The target is the ATP synthase epsilon chain from Balneolaceae.

Target sequence: MKNQQMHLKIMVPERIITEVDADKIIAEAYNGFFCLKPKHIDFTAALKRGILYYYSNNDEQIIAIDKGILVKCGANVSVSVLNAIRGENLNEIEQQVQVEFSKAQDLEEASVQALKNLEAELVQHFVDLQKKESIL

Starting minibinder sequence: PSEEEKKLLEKQKKLAKELLEEFVEESENKEEMKKPEKKFNEALDKVKDEESFFQLLFYILRFLN

A model of the two together, with the target as the first chain:
Amino acid sequence: MKNQQMHLKIMVPERIITEVDADKIIAEAYNGFFCLKPKHIDFTAALKRGILYYYSNNDEQIIAIDKGILVKCGANVSVSVLNAIRGENLNEIEQQVQVEFSKAQDLEEASVQALKNLEAELVQHFVDLQKKESIL
Amino acid sequence: PSEEEKKLLEKQKKLAKELLEEFVEESENKEEMKKPEKKFNEALDKVKDEESFFQLLFYILRFLN
Repeated sequence: MKNQQMHLKIMVPERIITEVDADKIIAEAYNGFFCLKPKHIDFTAALKRGILYYYSNNDEQIIAIDKGILVKCGANVSVSVLNAIRGENLNEIEQQVQVEFSKAQDLEEASVQALKNLEAELVQHFVDLQKKESIL
Repeated sequence: PSEEEKKLLEKQKKLAKELLEEFVEESENKEEMKKPEKKFNEALDKVKDEESFFQLLFYILRFLN
């Protein structure tokens, strides 16, 4: 590609939501909004629930996201979010986000309390799963 | 896993550690977060592929919530 672009990958735990070349990304971190362009230095941010905007092939696209982490290494931008909803207009997306993300949060609060009590064991379990995959 | 993919992964791990350190420094419970931070950094060091990296990031996200 002669034009500079970023390779944007947006993921939830089970799947990739979108993987696209983008020339601009706008989202809100806990310390404010930011704008990424291809020449931006390596960057990482903790994302707030809100709207992620990206521009691909002269089109603006919107995705509602829950909390997440963005990592930019060179042209590669990965966005890992707990939930994501694509939509056609901001009003419907905002309503959908409030309903869907609140339901997920309610279910996870009980799980989060259990995880806080077992955090070290859960990290070790994750490591053990990686070892089993390597052996198999 | 190509050499380019391995290099990218190591940069991603470094950035994730930096983000986690910043989050802990800004936390109201900084001292209580130091042990979890150390465990997450150890887990990040053991990650060897992109899928495992993002699965660990999702786990960290749930913990920091």

Every structure and every change in binding described here is a prediction; none has been measured.

The first candidate is L15V/L61I. In the starting design, binder L15 lies against target T44 and V71, and binder L61 against target G68, I69 and L82. The pair comes out far behind in the prediction. No reliable bound arrangement emerges, so there are no new contacts to read. Both replacements branch close to the backbone and valine is also shorter, which may loosen the fit, but their effects cannot be separated.

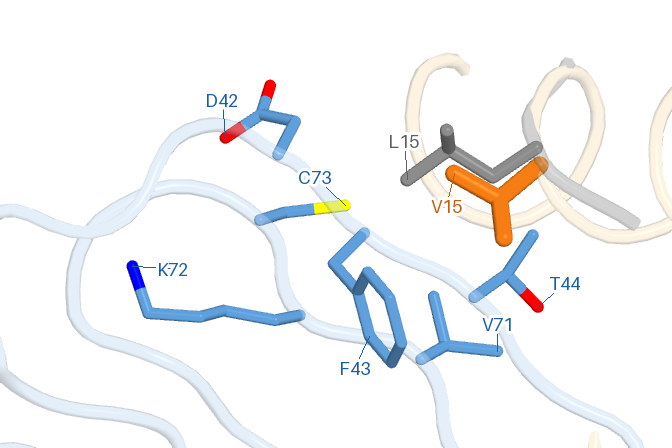
L15V, overlaid on the earlier pose, with the old side chain gray, the new one orange and target residues, including T44 and V71, blue. Dashes in these pictures mark polar contacts in a single prediction; the text counts only contacts that most of the models share.

K46L/L57F changes binder K46, which rests on target V127, and binder L57, which only grazes target I69 and S80. This candidate is expected to be a much weaker binder than the start, and its position on the target is uncertain. A phenyl ring may need more room than position 57 offers, though the loss of the lysine could matter as much.

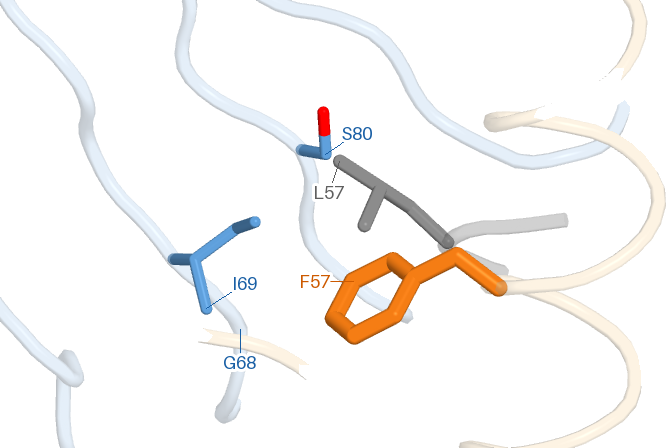
L57F beside target G68, I69 and S80.

K48R/E50D keeps the charge at both sites. Binder K48 sits in a loop with no lasting target contact, while binder E50 forms a salt bridge with target K9. The mutations are predicted to be severely damaging, leaving no well-defined complex. Aspartate is one carbon shorter than glutamate and may fail to reach the lysine, although an effect of the arginine cannot be excluded.

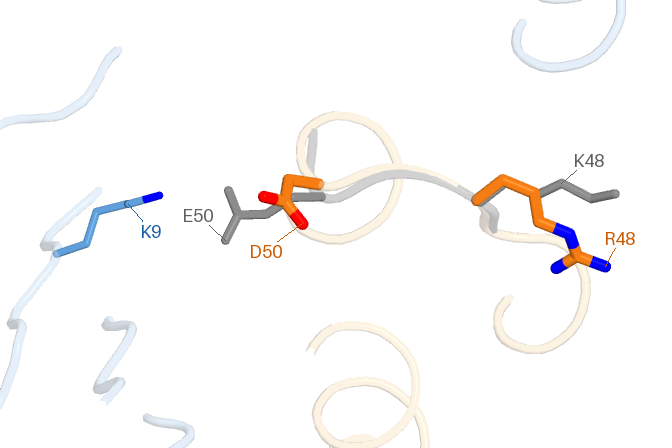
K48R/E50D, overlaid on the earlier pose, with target K9.

L19F/S52V/F58Q involves the binder's first and third helices. L19 touches target A45 and I69, S52 hydrogen-bonds to target Q130, and F58 covers target M11, V12, P13 and S80. The prediction puts this candidate far behind the start and cannot place it with confidence. Trading a broad aromatic surface for a polar amide is a plausible cause, since that patch is largely nonpolar, but the other mutations may contribute.

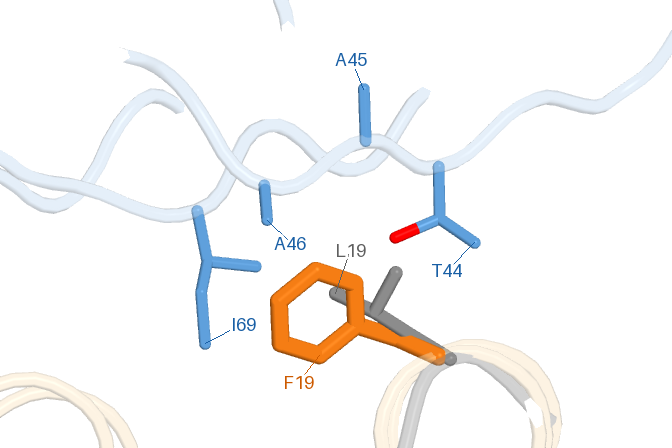
L19F, overlaid on the earlier pose, near target T44, A45 and I69.

In V47Y/Y59W/R62N, the binder's loop residue V47 has no steady partner, Y59 leans on target L122 and V123, and R62 makes a salt bridge with target E108. Far weaker binding is expected, and no dependable pose is found. Asparagine cannot replace arginine's charge or reach, and tryptophan may crowd the target helix; either could account for the result.

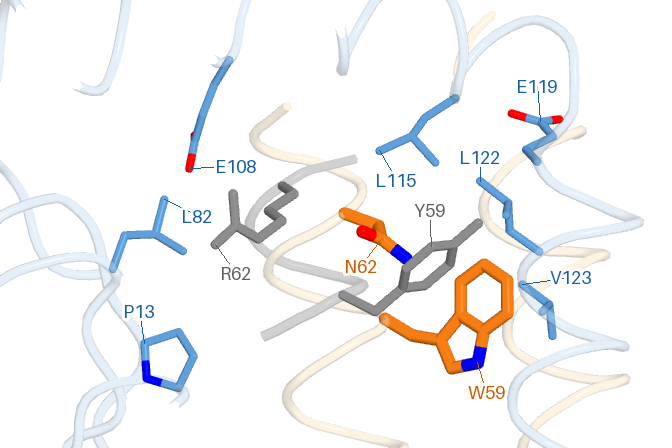
Y59W and R62N, overlaid on the earlier pose, with target E108, L122 and V123.

L19Y/F54Y places tyrosines where binder L19 meets target A45 and I69 and where binder F54 meets target M11 and S78. Together they are predicted to be highly damaging, and the binding mode is unresolved. The ring may be too bulky at position 19, or the added hydroxyl at 54 may be buried without a hydrogen-bond partner.

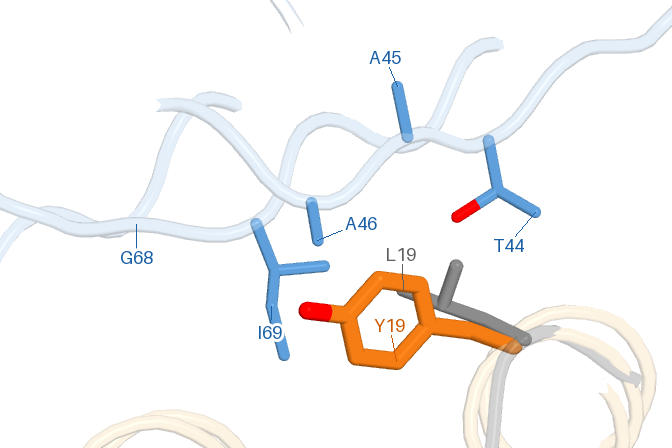
L19Y, overlaid on the earlier pose, near target A45, G68 and I69.

L19M changes only the first-helix leucine that touches target A45 and I69. It comes out ahead in the prediction. The methionine keeps both contacts and also reaches target T44, probably because its longer, unbranched chain can bend along the surface while remaining nonpolar. L19M is carried forward in the best design so far.

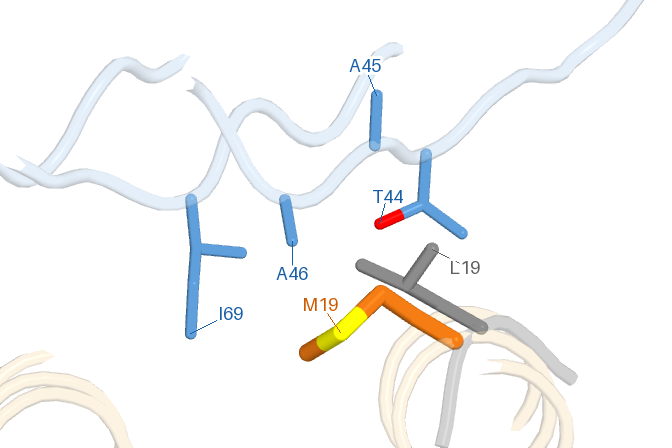
L19M with target T44, A45 and I69.

Q12E/F58V/L61I is made on this background, where binder Q12 lies on target V71 and C73. Binder F58 spans target M11, V12, P13, S80 and V81, and binder L61 meets target K67, G68, I69, V81 and L82. The candidate is expected to bind much more weakly than the best design so far and has no trustworthy pose. Valine probably leaves much of the phenylalanine's patch uncovered, but the new charge at 12 and the new shape at 61 confound that reading.

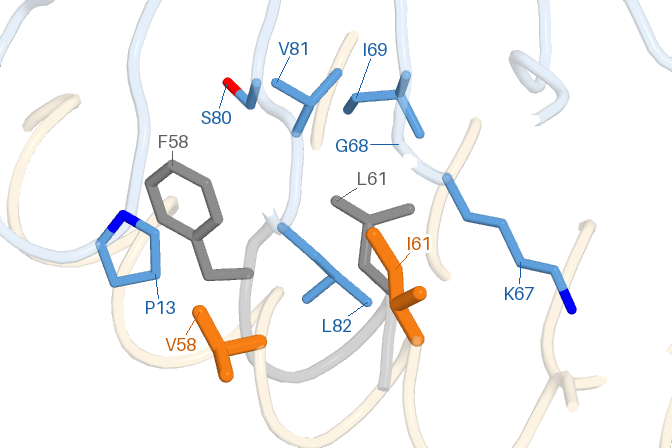
F58V and L61I among target P13, I69, S80 and L82.

M19I/F40W replaces the binder methionine lying across target T44, A45 and I69, along with binder F40, which touches target V123 from the second helix. In the prediction it falls far behind, with no settled place on the target. Isoleucine may be too stiff near the backbone for position 19, or tryptophan too large for position 40.

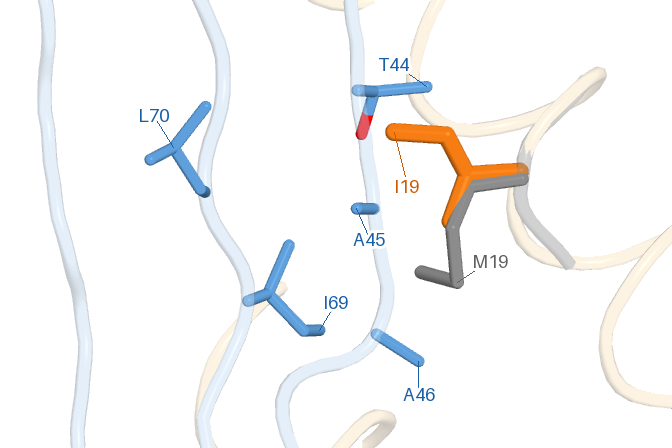
M19I, overlaid on the earlier pose, near target T44, A45 and I69.

S52Y enlarges a small residue in the binder's third helix that, in the best design so far, sits against target F126 and Q130. This mutation alone is predicted to be very damaging. No clear complex is available to show why, but the serine's closeness to the target helix suggests that there is little space for a ring.

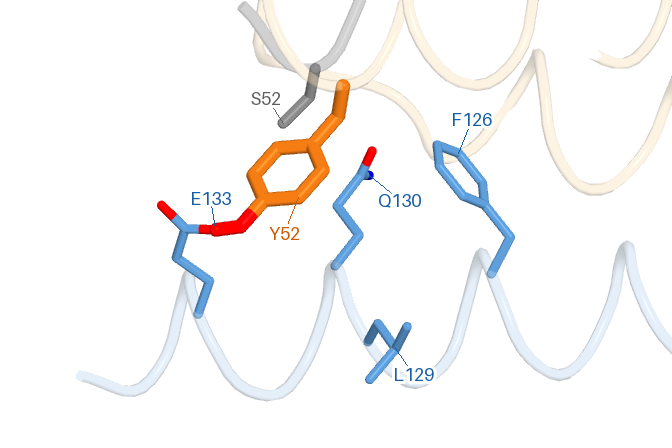
S52Y beside target F126, L129, Q130 and E133.

L61Y puts an aromatic side chain where the binder's leucine nestles among target K67, G68, I69, V81 and L82. The result is expected to be a far weaker binder, and its placement is unreliable. Target G68 has no side chain and may leave a shallow hollow that suits a compact aliphatic group but cannot take a long, rigid tyrosine.

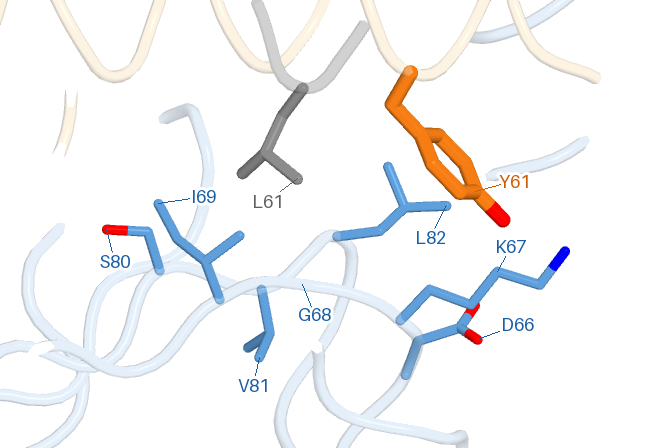
L61Y among target K67, G68, I69 and L82.

S52F again replaces the binder serine next to target F126 and Q130. It comes out far behind in the prediction, without a convincing bound structure. Because phenylalanine and tyrosine fare alike, tyrosine's hydroxyl is unlikely to be the problem; the bulk they share is the more likely cause.

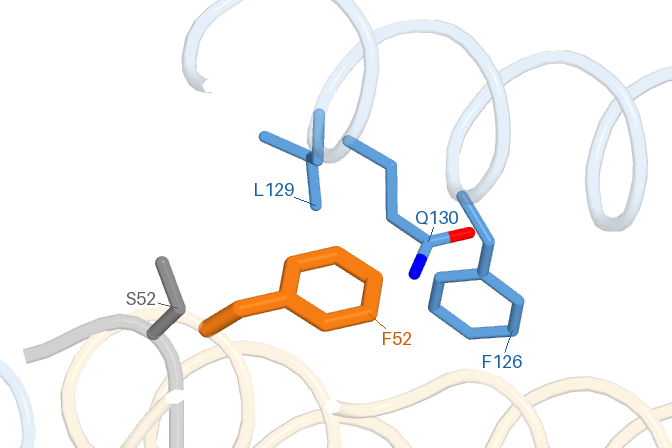
S52F beside target F126, L129 and Q130.

D49Q/N65M alters two loop residues of the binder. D49 makes no consistent target contact, whereas the terminal N65 hydrogen-bonds to target K67 and E108. The pair is predicted to be strongly damaging, and no pose can be trusted. Methionine's side chain cannot stand in for an amide's hydrogen bonds, which may explain this, although D49 could also help shape the binder's own loop.

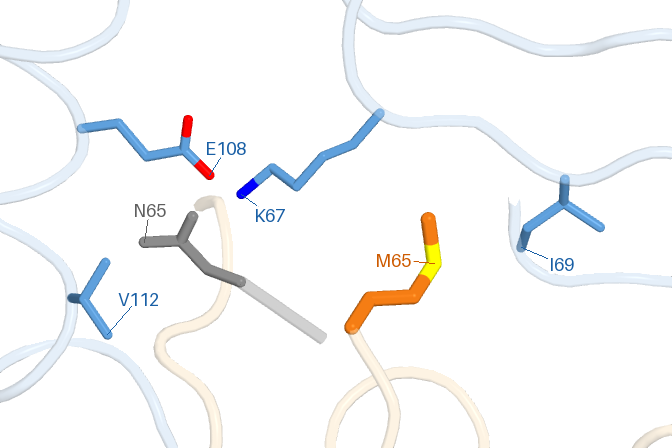
N65M, overlaid on the earlier pose, near target K67 and E108.

F54W/F58V/L61W redistributes bulk along the binder's third helix. F54 touches target M11 and S78, F58 covers the target patch around P13 and S80, and L61 sits in the one around G68 and L82. Binding is expected to be much weaker, with no definite arrangement of the two chains. Extra volume at 54 and 61 probably cannot make up for volume lost at 58, since each side chain has its own patch to fit.

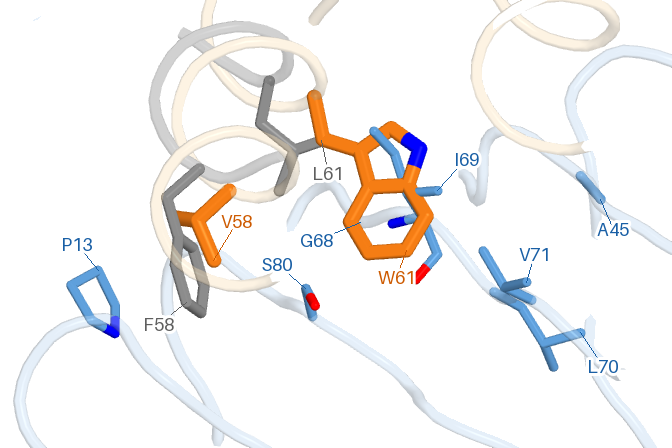
F58V and L61W, overlaid on the earlier pose, with target P13, G68, I69 and S80.

A16V/M19L enlarges binder A16, which has no regular target contact, and returns leucine to the position where M19 touches target T44, A45 and I69. The combination is predicted to be advantageous. V16 just brushes target V71, and L19 keeps target A45 and I69 but gives up T44. Elsewhere, binder I60 takes over from binder L57 against target I69. These contacts do not clearly explain the gain. Since methionine was preferred to leucine while position 16 was alanine, the valine is the likely source, perhaps through a small adjustment in helix packing. This becomes the best design so far, differing from the start only by A16V.

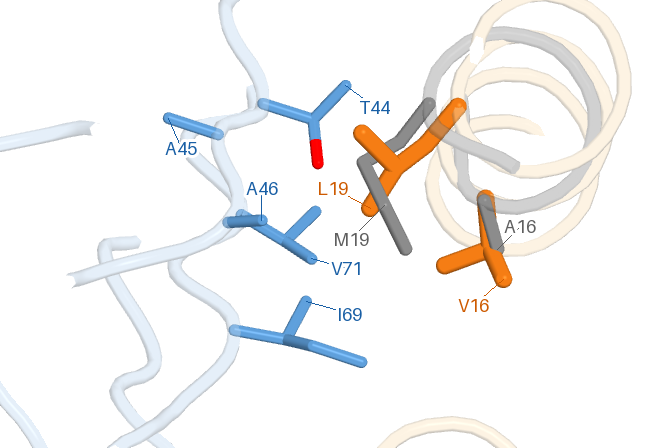
A16V/M19L with target T44, A45, I69 and V71.

K39I/F58V changes binder K39, in glancing contact with target Q124, and binder F58, which still covers target M11, V12, P13, S80 and V81. The prediction places it far behind the best design so far. The binder shifts on the target: I39 meets target E119 and L122, binder F40 loses target V123, and V58 retains only target P13. The shrunken footprint at 58 is the likeliest cause, in line with the other candidates that remove this ring.

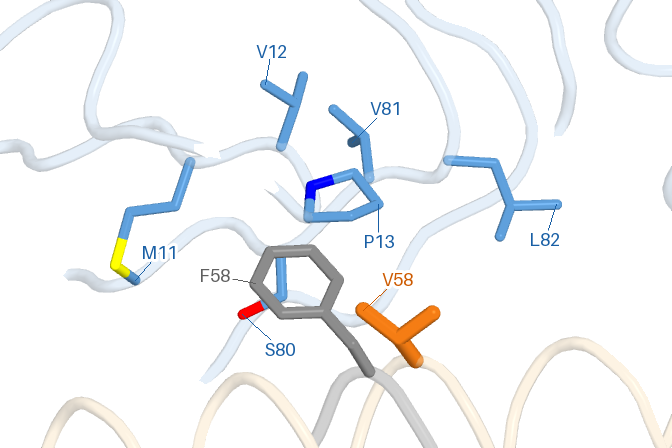
F58V with target M11, V12, P13, S80 and V81.

K39I/L61I/R62K combines the same mutation of the lysine near target Q124 with two in the third helix. There, binder L61 contacts target K67, G68, I69, V81 and L82, and binder R62 now rests on target L82. This candidate is expected to be a stronger binder. I39 lies against target E119, I61 exchanges target V81 for S80 while keeping its other partners, and K62 stays on target L82. Binder F40 moves from target V123 to L122.

A better fit along the target helix, a better fit at 61, or both may be responsible; no mutation is isolated. K39I and L61I each appeared earlier in candidates that fell far behind, so a poor combination does not condemn all its members. All three mutations join A16V in the best design so far.

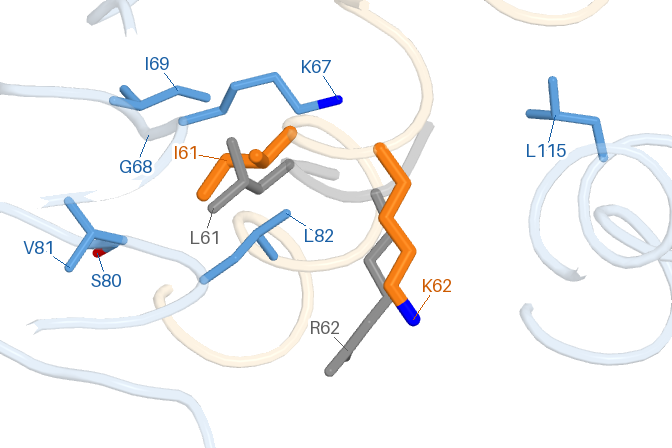
L61I and R62K among target K67, G68, I69, S80 and L82.

F40K/F58E/I61R introduces charges at binder F40, which touches target L122, at F58, on the target patch around M11 and P13, and at I61, on the one around I69 and L82. It is predicted to be severely damaging and yields no credible complex. Burying charged groups against mostly nonpolar surfaces means stripping away their water with little in return, which probably underlies the result.

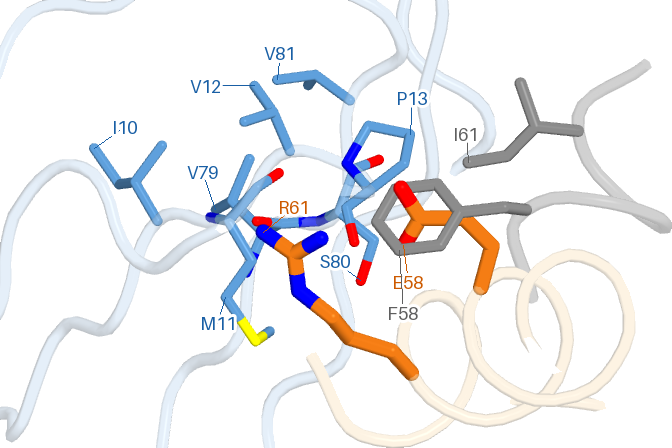
F58E and I61R, overlaid on the earlier pose, with target M11, V12, P13 and S80.

The best design overall is A16V/K39I/L61I/R62K, which comes out far ahead of the start in the prediction and has a confidently modelled interface.

Final sequence: PSEEEKKLLEKQKKLVKELLEEFVEESENKEEMKKPEKIFNEALDKVKDEESFFQLLFYIIKFLN

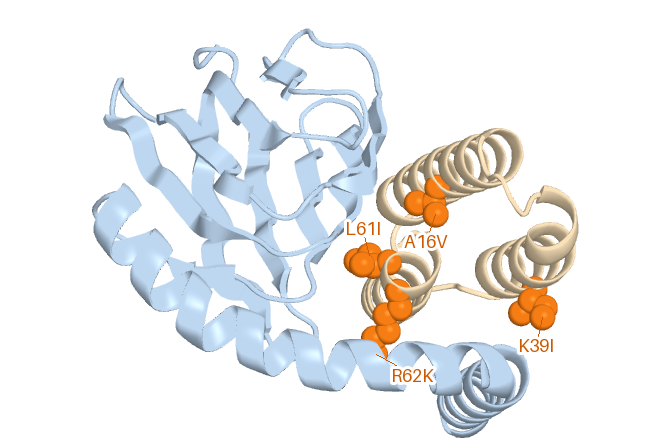
The whole final complex, with the target pale blue, the binder pale orange and the side chains that differ from the start as orange spheres.

For this target, the predictions favor a closely fitted nonpolar face laid across its strands. The binder's third helix supplies much of it: phenylalanine at 54 on target M11 and S78, phenylalanine at 58 across target M11 to P13, S80 and V81, and a compact aliphatic residue, isoleucine or leucine, at 61 by target G68, I69 and L82. Binder L57, I60 and L64 gather around target I69. From the first helix, leucine at 15 and leucine or methionine at 19 cover target T44, A45, I69 and V71, with valine at 16 favored alongside L19. From the second, I39 and F40 meet the target helix at E119 and L122.

Polar contacts complete the modelled interface, with binder E50 paired to target K9, binder K48 to target E133, and binder N65 hydrogen-bonded to target K67. The predictions favor leaving these as they are. The clearest things to avoid, each seen as a single mutation, are phenylalanine or tyrosine at 52 and tyrosine at 61. Combined mutations also argue, less directly, against a small or polar residue at 58, aromatic rings at 19, and charges within the nonpolar face.